The target was the HTH-type transcriptional regulator KmtR, from Actinomycetes: MSTPYEGRIPATPERLAAAAGTFDLLSVPGRLHLVWLLAGGESDVTTLSERTGASIPATSQQLAKLRAAGVVSSRREGRRQLYRVDDPHIVTLVQAMFEHIAADGTIALDPDERRPPRRPRFQSAG

The starting binder was this nanobody: QVQLQESGGGLVQPGGSLRLSCAASGSLSSDRAMGWYRQVPGKERELVATIFDDGRTYFADSARGRFTISRGNAKNTVYLQMNNLKPEDTAVYYCWSKDLSVDAEDTWGQGTQVTVSS

Modelled complex:
């Protein structure tokens, strides 16, 4: 017997807890940035620190949290430790969020507003 | 310094269960992940499960649905309950811990052998 909500994925307590945990992991802008950079390819802590503007210790701490949650893994290459994204669903989630957010942080609430603004608009104020 | 000691490994038939224990001693921080990796000879260690101080857990795809991870009342012991074991679960299982508040190296136990064979 179907209900008005038949066909949607059930929001079991377990699914809600797991999804909330994923959002909490991504709620730190620095961790979010690291996931996005690593979606573009493997990288070491020094390069990631330079790209995000965070210190090496801070970058290393955020990578440790991502690794503990299974979002990234690392491998040793010589004296470097290279990180990569293991969970493509996280990348898809971040992609979907960015498609609704303009470069200036404005959030689009409908499909017509999801298109990114035309580049290259100059932005002079932070 | 944190020290980790595993126990509970052994030989079990396919479909059987084992419970691994890991006791942590020494200075424990309040923002710590603990869990289990496993290693098959000739391959890199792979993460199996993690438990965080706030009780959140992670499981690798190979473990999801069959394994559970839990923490003892004092939070210095971590258990891995492994059910419906398969021959491909045969490995050395290492307890693992990471202080997430500082840039420090991971802490590893000495490992415990799990063998799934008839």
């Amino acid at each position: 017997m179907s209900t008005p909500y038949e066909g949607r994925i059930p929001a079991t307590p377990e699914r809600l807890a797991a999804a909330a945990g994923t959002f909490d992991l991504l709620s730190v802008p620095g961790r979010l940035h690291l996931v996005w950079l690593l979606a573009g390819g493997e990288s070491d802590v020094t390069t990631l620190s330079e790209r995000t503007g965070a210190s090496i210790p801070a970058t290393s701490q955020q990578l440790a949290k991502l690794r503990a949650a299974g979002v990234v893994s690392s491998r040793r290459e010589g004296r470097r430790q290279l990180y990569r994204v293991d969970d493509p669903h996280i990348v898809t989630l971040v992609q979907a969020m960015f498609e609704h957010i303009a470069a200036d942080g404005t959030i689009a609430l409908d499909p017509d507003e999801r298109r990114p603004p035309r580049r290259p608009r100059f932005q002079s104020a932070g | 310094q944190v020290q980790l000691q595993e126990s509970g490994g052994g030989l079990v038939q396919p479909g059987g269960s084992l419970r691994l224990s890991c006791a942590a001693s020494g200075s424990l921080s309040s923002d710590r992940a603990m869990g289990w990796y496993r290693q098959v000879p000739g391959k890199e260690r792979e993460l199996v499960a993690t438990i965080f101080d706030d009780g959140r857990t992670y499981f690798a795809d190979s473990a999801r649905g069959r394994f559970t991870i839990s923490r003892g009342n004092a939070k210095n012991t971590v258990y891995l309950q492994m059910n419906n074991l398969k021959p491909e679960d045969t490995a050395v299982y290492y307890c693992w811990s990471k202080d997430l508040s500082v840039d420090a190296e991971d802490t590893w136990g000495q490992g415990t052998q799990v063998t799934v064979s008839s």

The site lay on two helical stretches of KmtR, Gly21 to Leu25 and Ser60 to Ala69, plus the loop residue Gly70. Numbering here is sequential along each chain, not an antibody scheme. Every structure and outcome came from a prediction model, and none was confirmed by experiment. Each mutant was built on, and compared with, the best nanobody so far, the incumbent.

The first mutant had serine in place of Thr50 and tryptophan in place of Tyr58, both in CDR2. Predicted affinity fell sharply. Thr50 had rested on target Ala68 and hydrogen-bonded to its backbone, while Tyr58 had covered target Ala69 and Gly70. Now the model could not place the nanobody reliably.

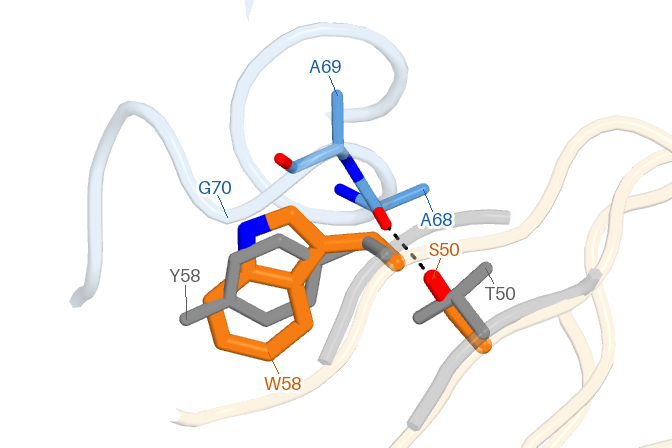
Ser50 and Trp58 near target Ala68, Ala69 and Gly70, with old side chains gray, new ones orange and target residues blue. Only one of the repeated predictions is pictured each time, with dashes for its possible hydrogen bonds; the text counts only contacts that most of the models share.

Next came lysine in place of Arg56 and arginine in place of Tyr58. The ranking hardly moved, and the incumbent stayed. Position 56 lost its salt bridge to target Asp24, but Arg58 hydrogen-bonded to the target's Thr22 and Ala69 backbone, perhaps compensating.

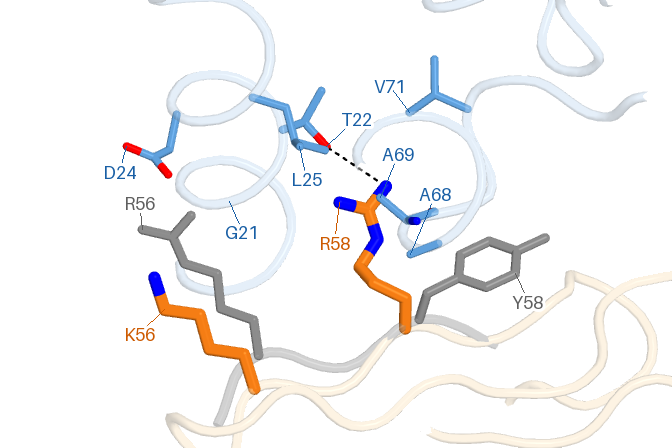
Lys56 and Arg58 near target Thr22, Asp24 and Ala69.

The third mutant carried glycine in place of Thr50, tryptophan in place of Phe52 and aspartate in place of Ser101. It ranked far lower, with no dependable pose. Thr50 and Phe52 had both pressed on target Ala68, so shrinking one and enlarging the other may have spoiled that fit.

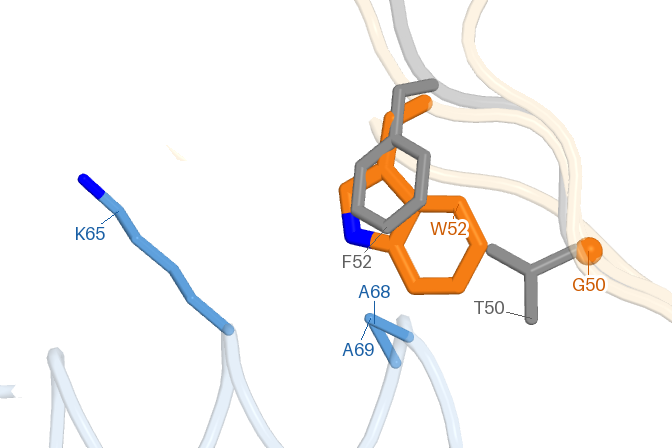
Gly50 and Trp52, overlaid on the incumbent's pose, near target Ala68 and Ala69.

Histidine in place of Arg56, with phenylalanine in place of Tyr58, left predicted affinity about level, and neither was kept. His56 only grazed target Gly21 and Asp24, while Phe58 lay against target Gly21 and Ala69. Again, the salt bridge seemed dispensable.

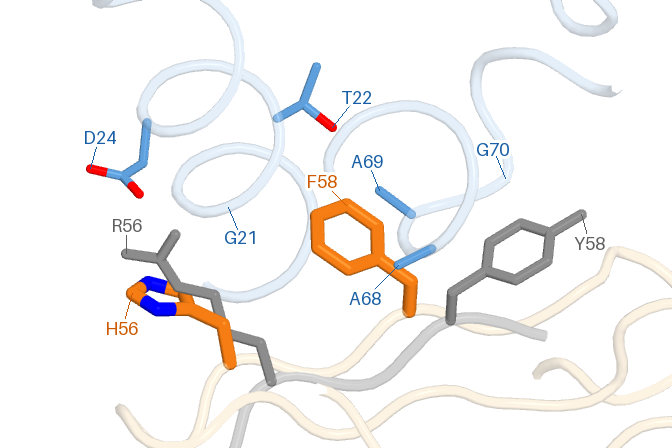
His56 and Phe58 near target Gly21, Asp24 and Ala69.

The fifth mutant combined phenylalanine in place of Tyr58, leucine in place of Lys98 and phenylalanine in place of Leu100. Predicted affinity rose sharply, and it became the incumbent. Phe58 kept target Ala69 and exchanged Gly70 for Gly21 and Leu25. In CDR3, Leu98 covered target Ala64 as lysine had, without the charge. Phe100 kept target Ala64 and Lys65, reached Ala68, and made a backbone hydrogen bond to Gln61 as the binder's Ser101 lost its own. The binder's Phe52 also gained target Lys65. Nonpolar side chains plausibly suited this alanine-rich surface, though no single mutation could be credited.

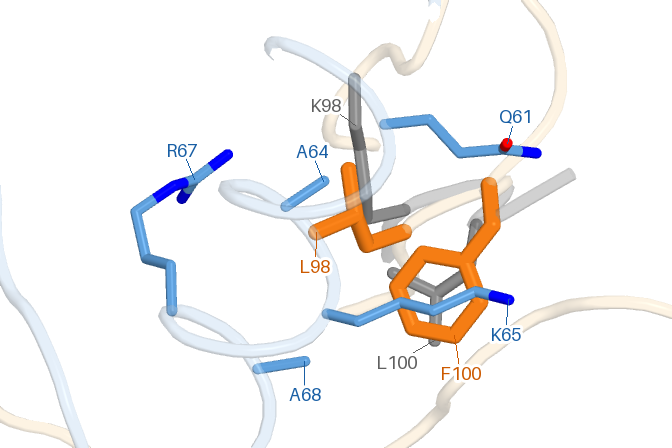
Leu98 and Phe100 near target Gln61, Ala64, Lys65 and Ala68.

Then came serine in place of Asp31, methionine in place of Arg56 and serine in place of Val102. This mutant ranked about the same and was set aside. Ser31, in CDR1, gave up a salt bridge to target Lys65, while Met56 lay on target Gly21 and Asp24 and removed a positive charge near target Arg31. Those effects may have cancelled. Position 102 made no lasting contact either way.

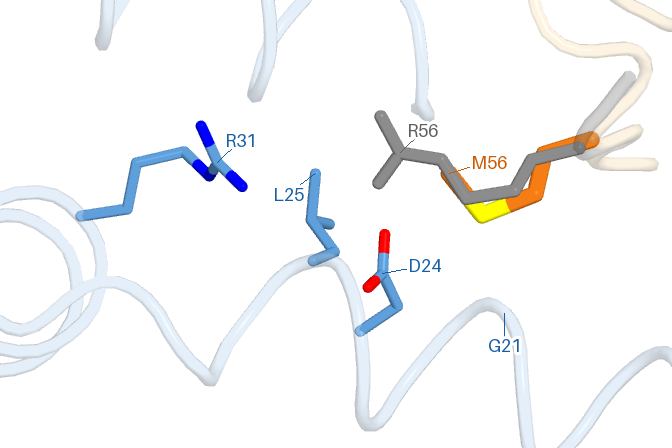
Met56 near target Gly21, Asp24 and Arg31.

Glycine in place of Ala33, leucine in place of Phe52 and leucine in place of Ser101 were together predicted to impair binding severely. Ala33 had only brushed the target and Ser101 had no stable partner, whereas Phe52 had spanned target Lys65, Ala68 and Ala69. Losing that ring was a plausible cause, but no reliable complex emerged.

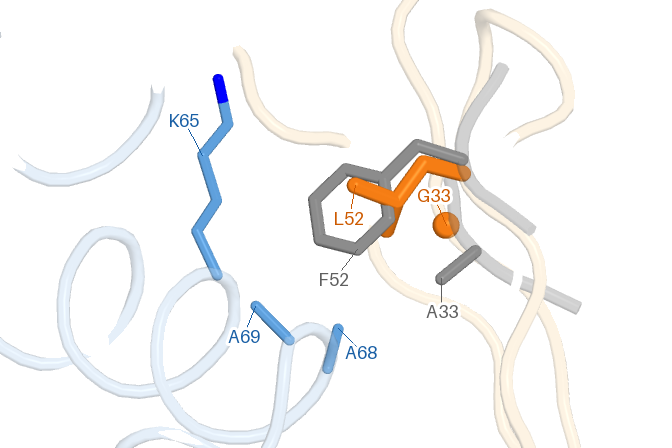
Gly33 and Leu52 near target Lys65, Ala68 and Ala69.

With asparagine in place of Asp31 and phenylalanine in place of Thr50, the nanobody was far less likely to bind, by the model. Its placement became uncertain. Asparagine lacked the charge that had paired with target Lys65, and phenylalanine brought bulk but no hydroxyl for the backbone of target Ala68.

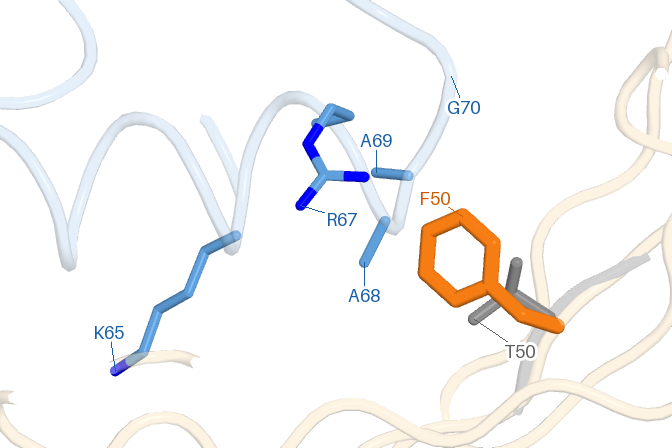
Phe50, overlaid on the incumbent's pose, near target Ala68 and Ala69.

The ninth mutant had lysine in place of Asp31, asparagine in place of Thr50 and serine in place of Leu98. It ranked far lower and found no convincing pose. Lys31 may have repelled target Lys65, while the two polar replacements probably fitted poorly over target Ala68 and Ala64.

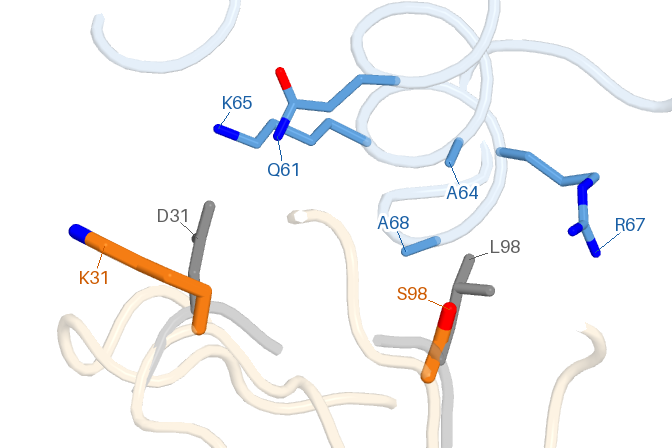
Lys31 and Ser98, overlaid on the incumbent's pose, near target Ala64 and Lys65.

Asparagine in place of Thr50 returned, alongside tryptophan in place of Phe100 and leucine in place of Ser101. Predicted affinity fell steeply, leaving no trustworthy contacts to inspect. Thr50 and Phe100 had both touched target Ala68, and either larger replacement might have crowded it.

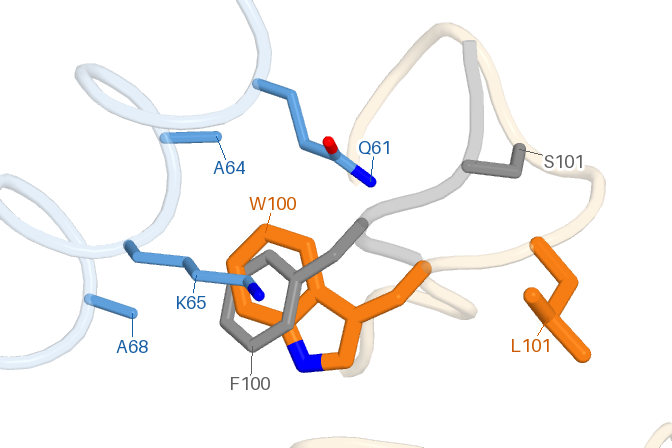
Trp100 and Leu101, overlaid on the incumbent's pose, near target Gln61 and Ala68.

The eleventh mutant put tryptophan in place of Phe58 and leucine in place of Phe100. It ranked lower. Trp58 hydrogen-bonded to the backbone of target Ala69 and touched Gly70, but left Gly21 and Leu25. Leu100 held target Ala64 and Lys65 while losing Ala68 and the bond to Gln61. The binder's Phe52 and Arg56 also lost contacts. The two phenylalanines apparently fitted better as a pair.

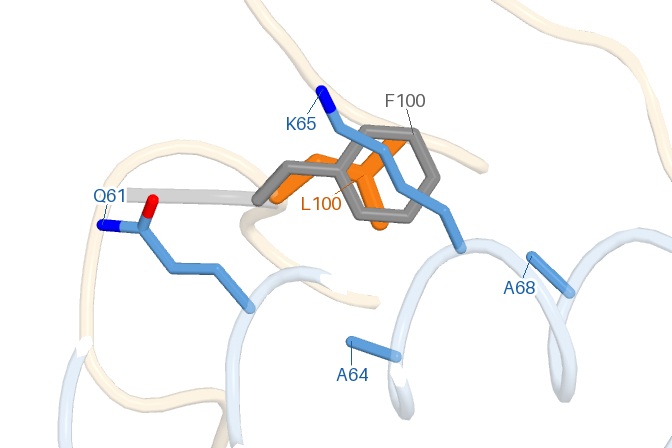
Leu100 near target Gln61, Ala64, Lys65 and Ala68.

Phenylalanine in place of Trp96 and glutamate in place of Val102 were predicted to impair binding greatly, and the model settled on no pose. Trp96 had leaned on target Ala68, which a smaller ring might not reach. Val102 had no regular partner, but the new charge could also have mattered.

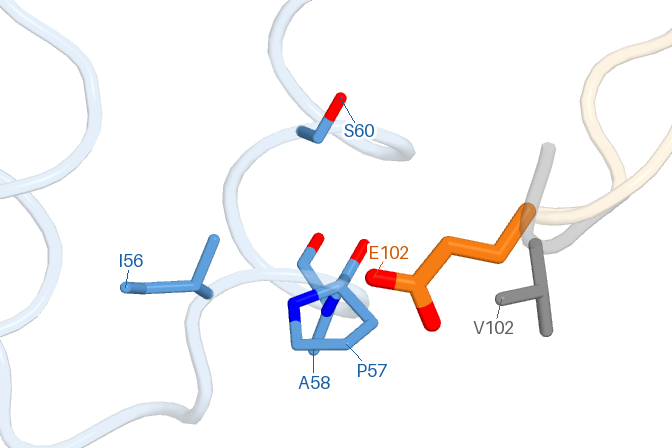
Glu102, overlaid on the incumbent's pose, near target Ile56, Pro57, Ala58 and Ser60.

Next were tryptophan in place of Phe58, tyrosine in place of Ser101 and lysine in place of Asp106. The mutant ranked far lower, without a credible complex. Asp106 had formed a salt bridge with target Arg67, so lysine probably introduced repulsion, although the two bulkier side chains could have contributed.

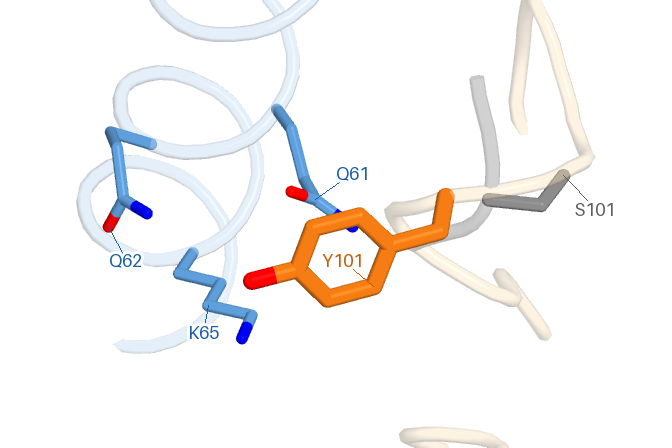
Tyr101, overlaid on the incumbent's pose, near target Gln61, Gln62 and Lys65.

The fourteenth mutant had isoleucine in place of Arg56 and alanine in place of Val102. Predicted affinity rose, and both mutations were carried forward. Ile56 kept target Asp24, added Gly21 and removed the like charge beside target Arg31, while Ala102 made no persistent contact. Methionine had done much the same in a mutant that gained nothing, so isoleucine's branched shape or the accompanying mutations may have made the difference.

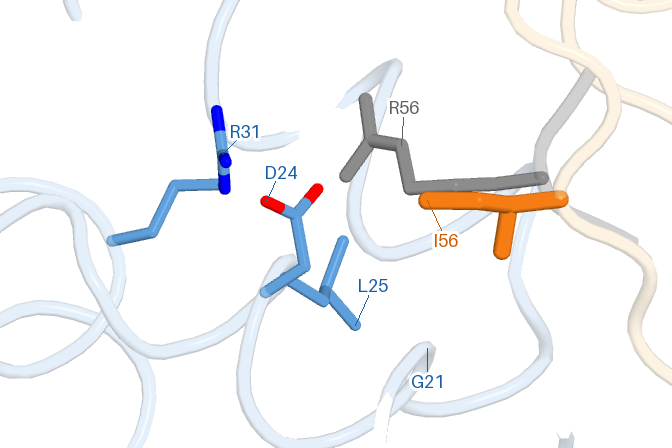
Ile56 near target Gly21, Asp24 and Arg31.

Tryptophan in place of Asp31, glutamate in place of Phe52 and glutamate in place of Asp106 made binding far less likely, by the model. No clear pose remained. The mutations removed the charge facing target Lys65, put a charge where a ring had covered target Ala68 and Ala69, and lengthened the partner of target Arg67. Any of these could have hurt.

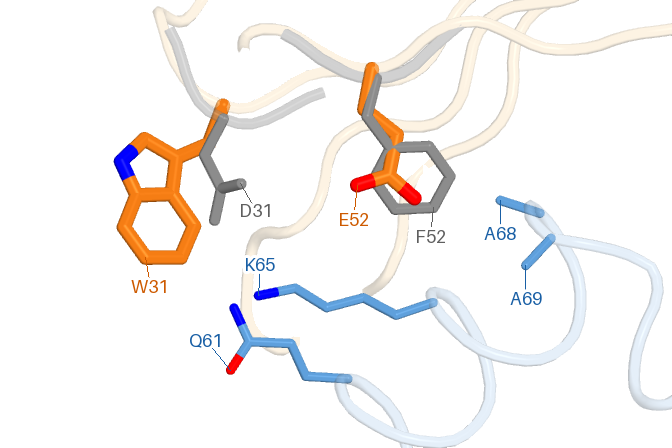
Trp31 and Glu52, overlaid on the incumbent's pose, near target Lys65, Ala68 and Ala69.

Another mutant carried glutamate in place of Asp31, serine in place of Phe58 and asparagine in place of Leu98. Predicted affinity fell a long way, and the pose changed. Glu31 merely skimmed target Val28 and Arg31, Ser58 target Gln61 and Ala64, and Asn98 target Ser55 and Ala58. Losing two nonpolar contacts may have unseated the nanobody.

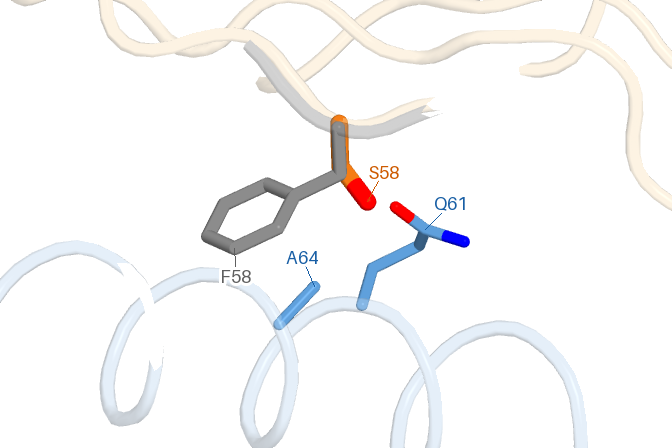
Ser58 near target Gln61 and Ala64, with the incumbent overlaid on the mutant's pose.

With isoleucine in place of Phe58, phenylalanine in place of Leu98 and tryptophan in place of Phe100, the design ranked far lower and could not be placed with confidence. All three positions stayed hydrophobic, so shape seemed to matter too. Leu98 and Phe100 had shared target Ala64, where two larger side chains may have collided.

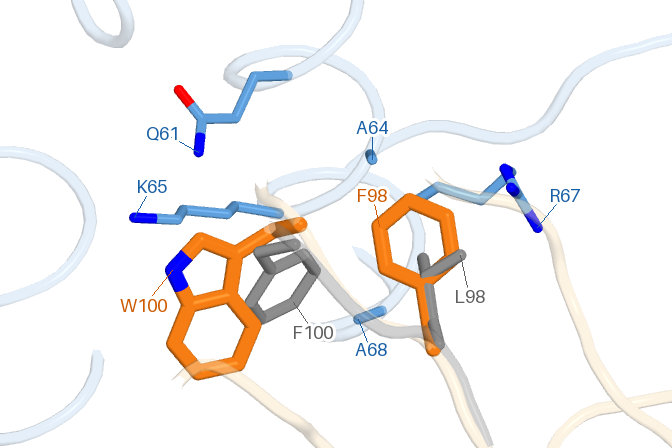
Phe98 and Trp100, overlaid on the incumbent's pose, near target Ala64, Lys65 and Ala68.

The eighteenth mutant had isoleucine in place of Leu28, asparagine in place of Arg32 and leucine in place of Ala104. These mutations were predicted to improve binding and were kept. Ala104 had only brushed target Ser60, Ala64 and Arg67, whereas Leu104 settled against target Ser60 and Gln61. Neither CDR1 position held a steady contact before or after, so leucine's longer reach was the likeliest explanation, though it was never tested alone.

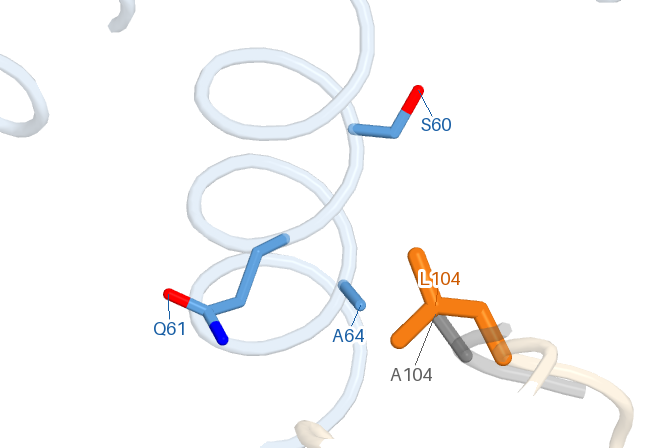
Leu104 near target Ser60, Gln61 and Ala64.

That mutant was the best overall and ranked far higher than the start. It carried Ile28, Asn32, Ile56, Phe58, Leu98, Phe100, Ala102 and Leu104.

Its sequence was: QVQLQESGGGLVQPGGSLRLSCAASGSISSDNAMGWYRQVPGKERELVATIFDDGITFFADSARGRFTISRGNAKNTVYLQMNNLKPEDTAVYYCWSLDFSADLEDTWGQGTQVTVSS

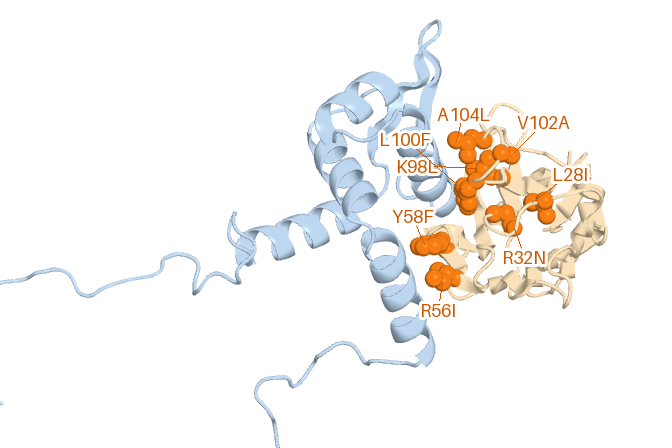
The final complex, with the target pale blue, the binder pale orange and side chains that differ from the start as orange spheres.

So what did KmtR want from a binder? The predictions favored a closely fitted, mostly nonpolar cover over the target's Ala64, Ala68 and Ala69. The binder supplied it with phenylalanines at 52, 58 and 100, tryptophan at 96 and leucine at 98, while the small Thr50 hydrogen-bonded to the target's backbone. At the edges, the favored designs paired binder Asp31 and Asp106 with target Lys65 and Arg67, and the best added aliphatic side chains at 56 and 104.

Since the mutations came in groups, the warnings applied to combinations. The predictions went against those that replaced the binder's Thr50, Phe52 or Trp96, reversed the charge at 31 or 106, made both 58 and 98 polar, or enlarged 58 or 100 to tryptophan.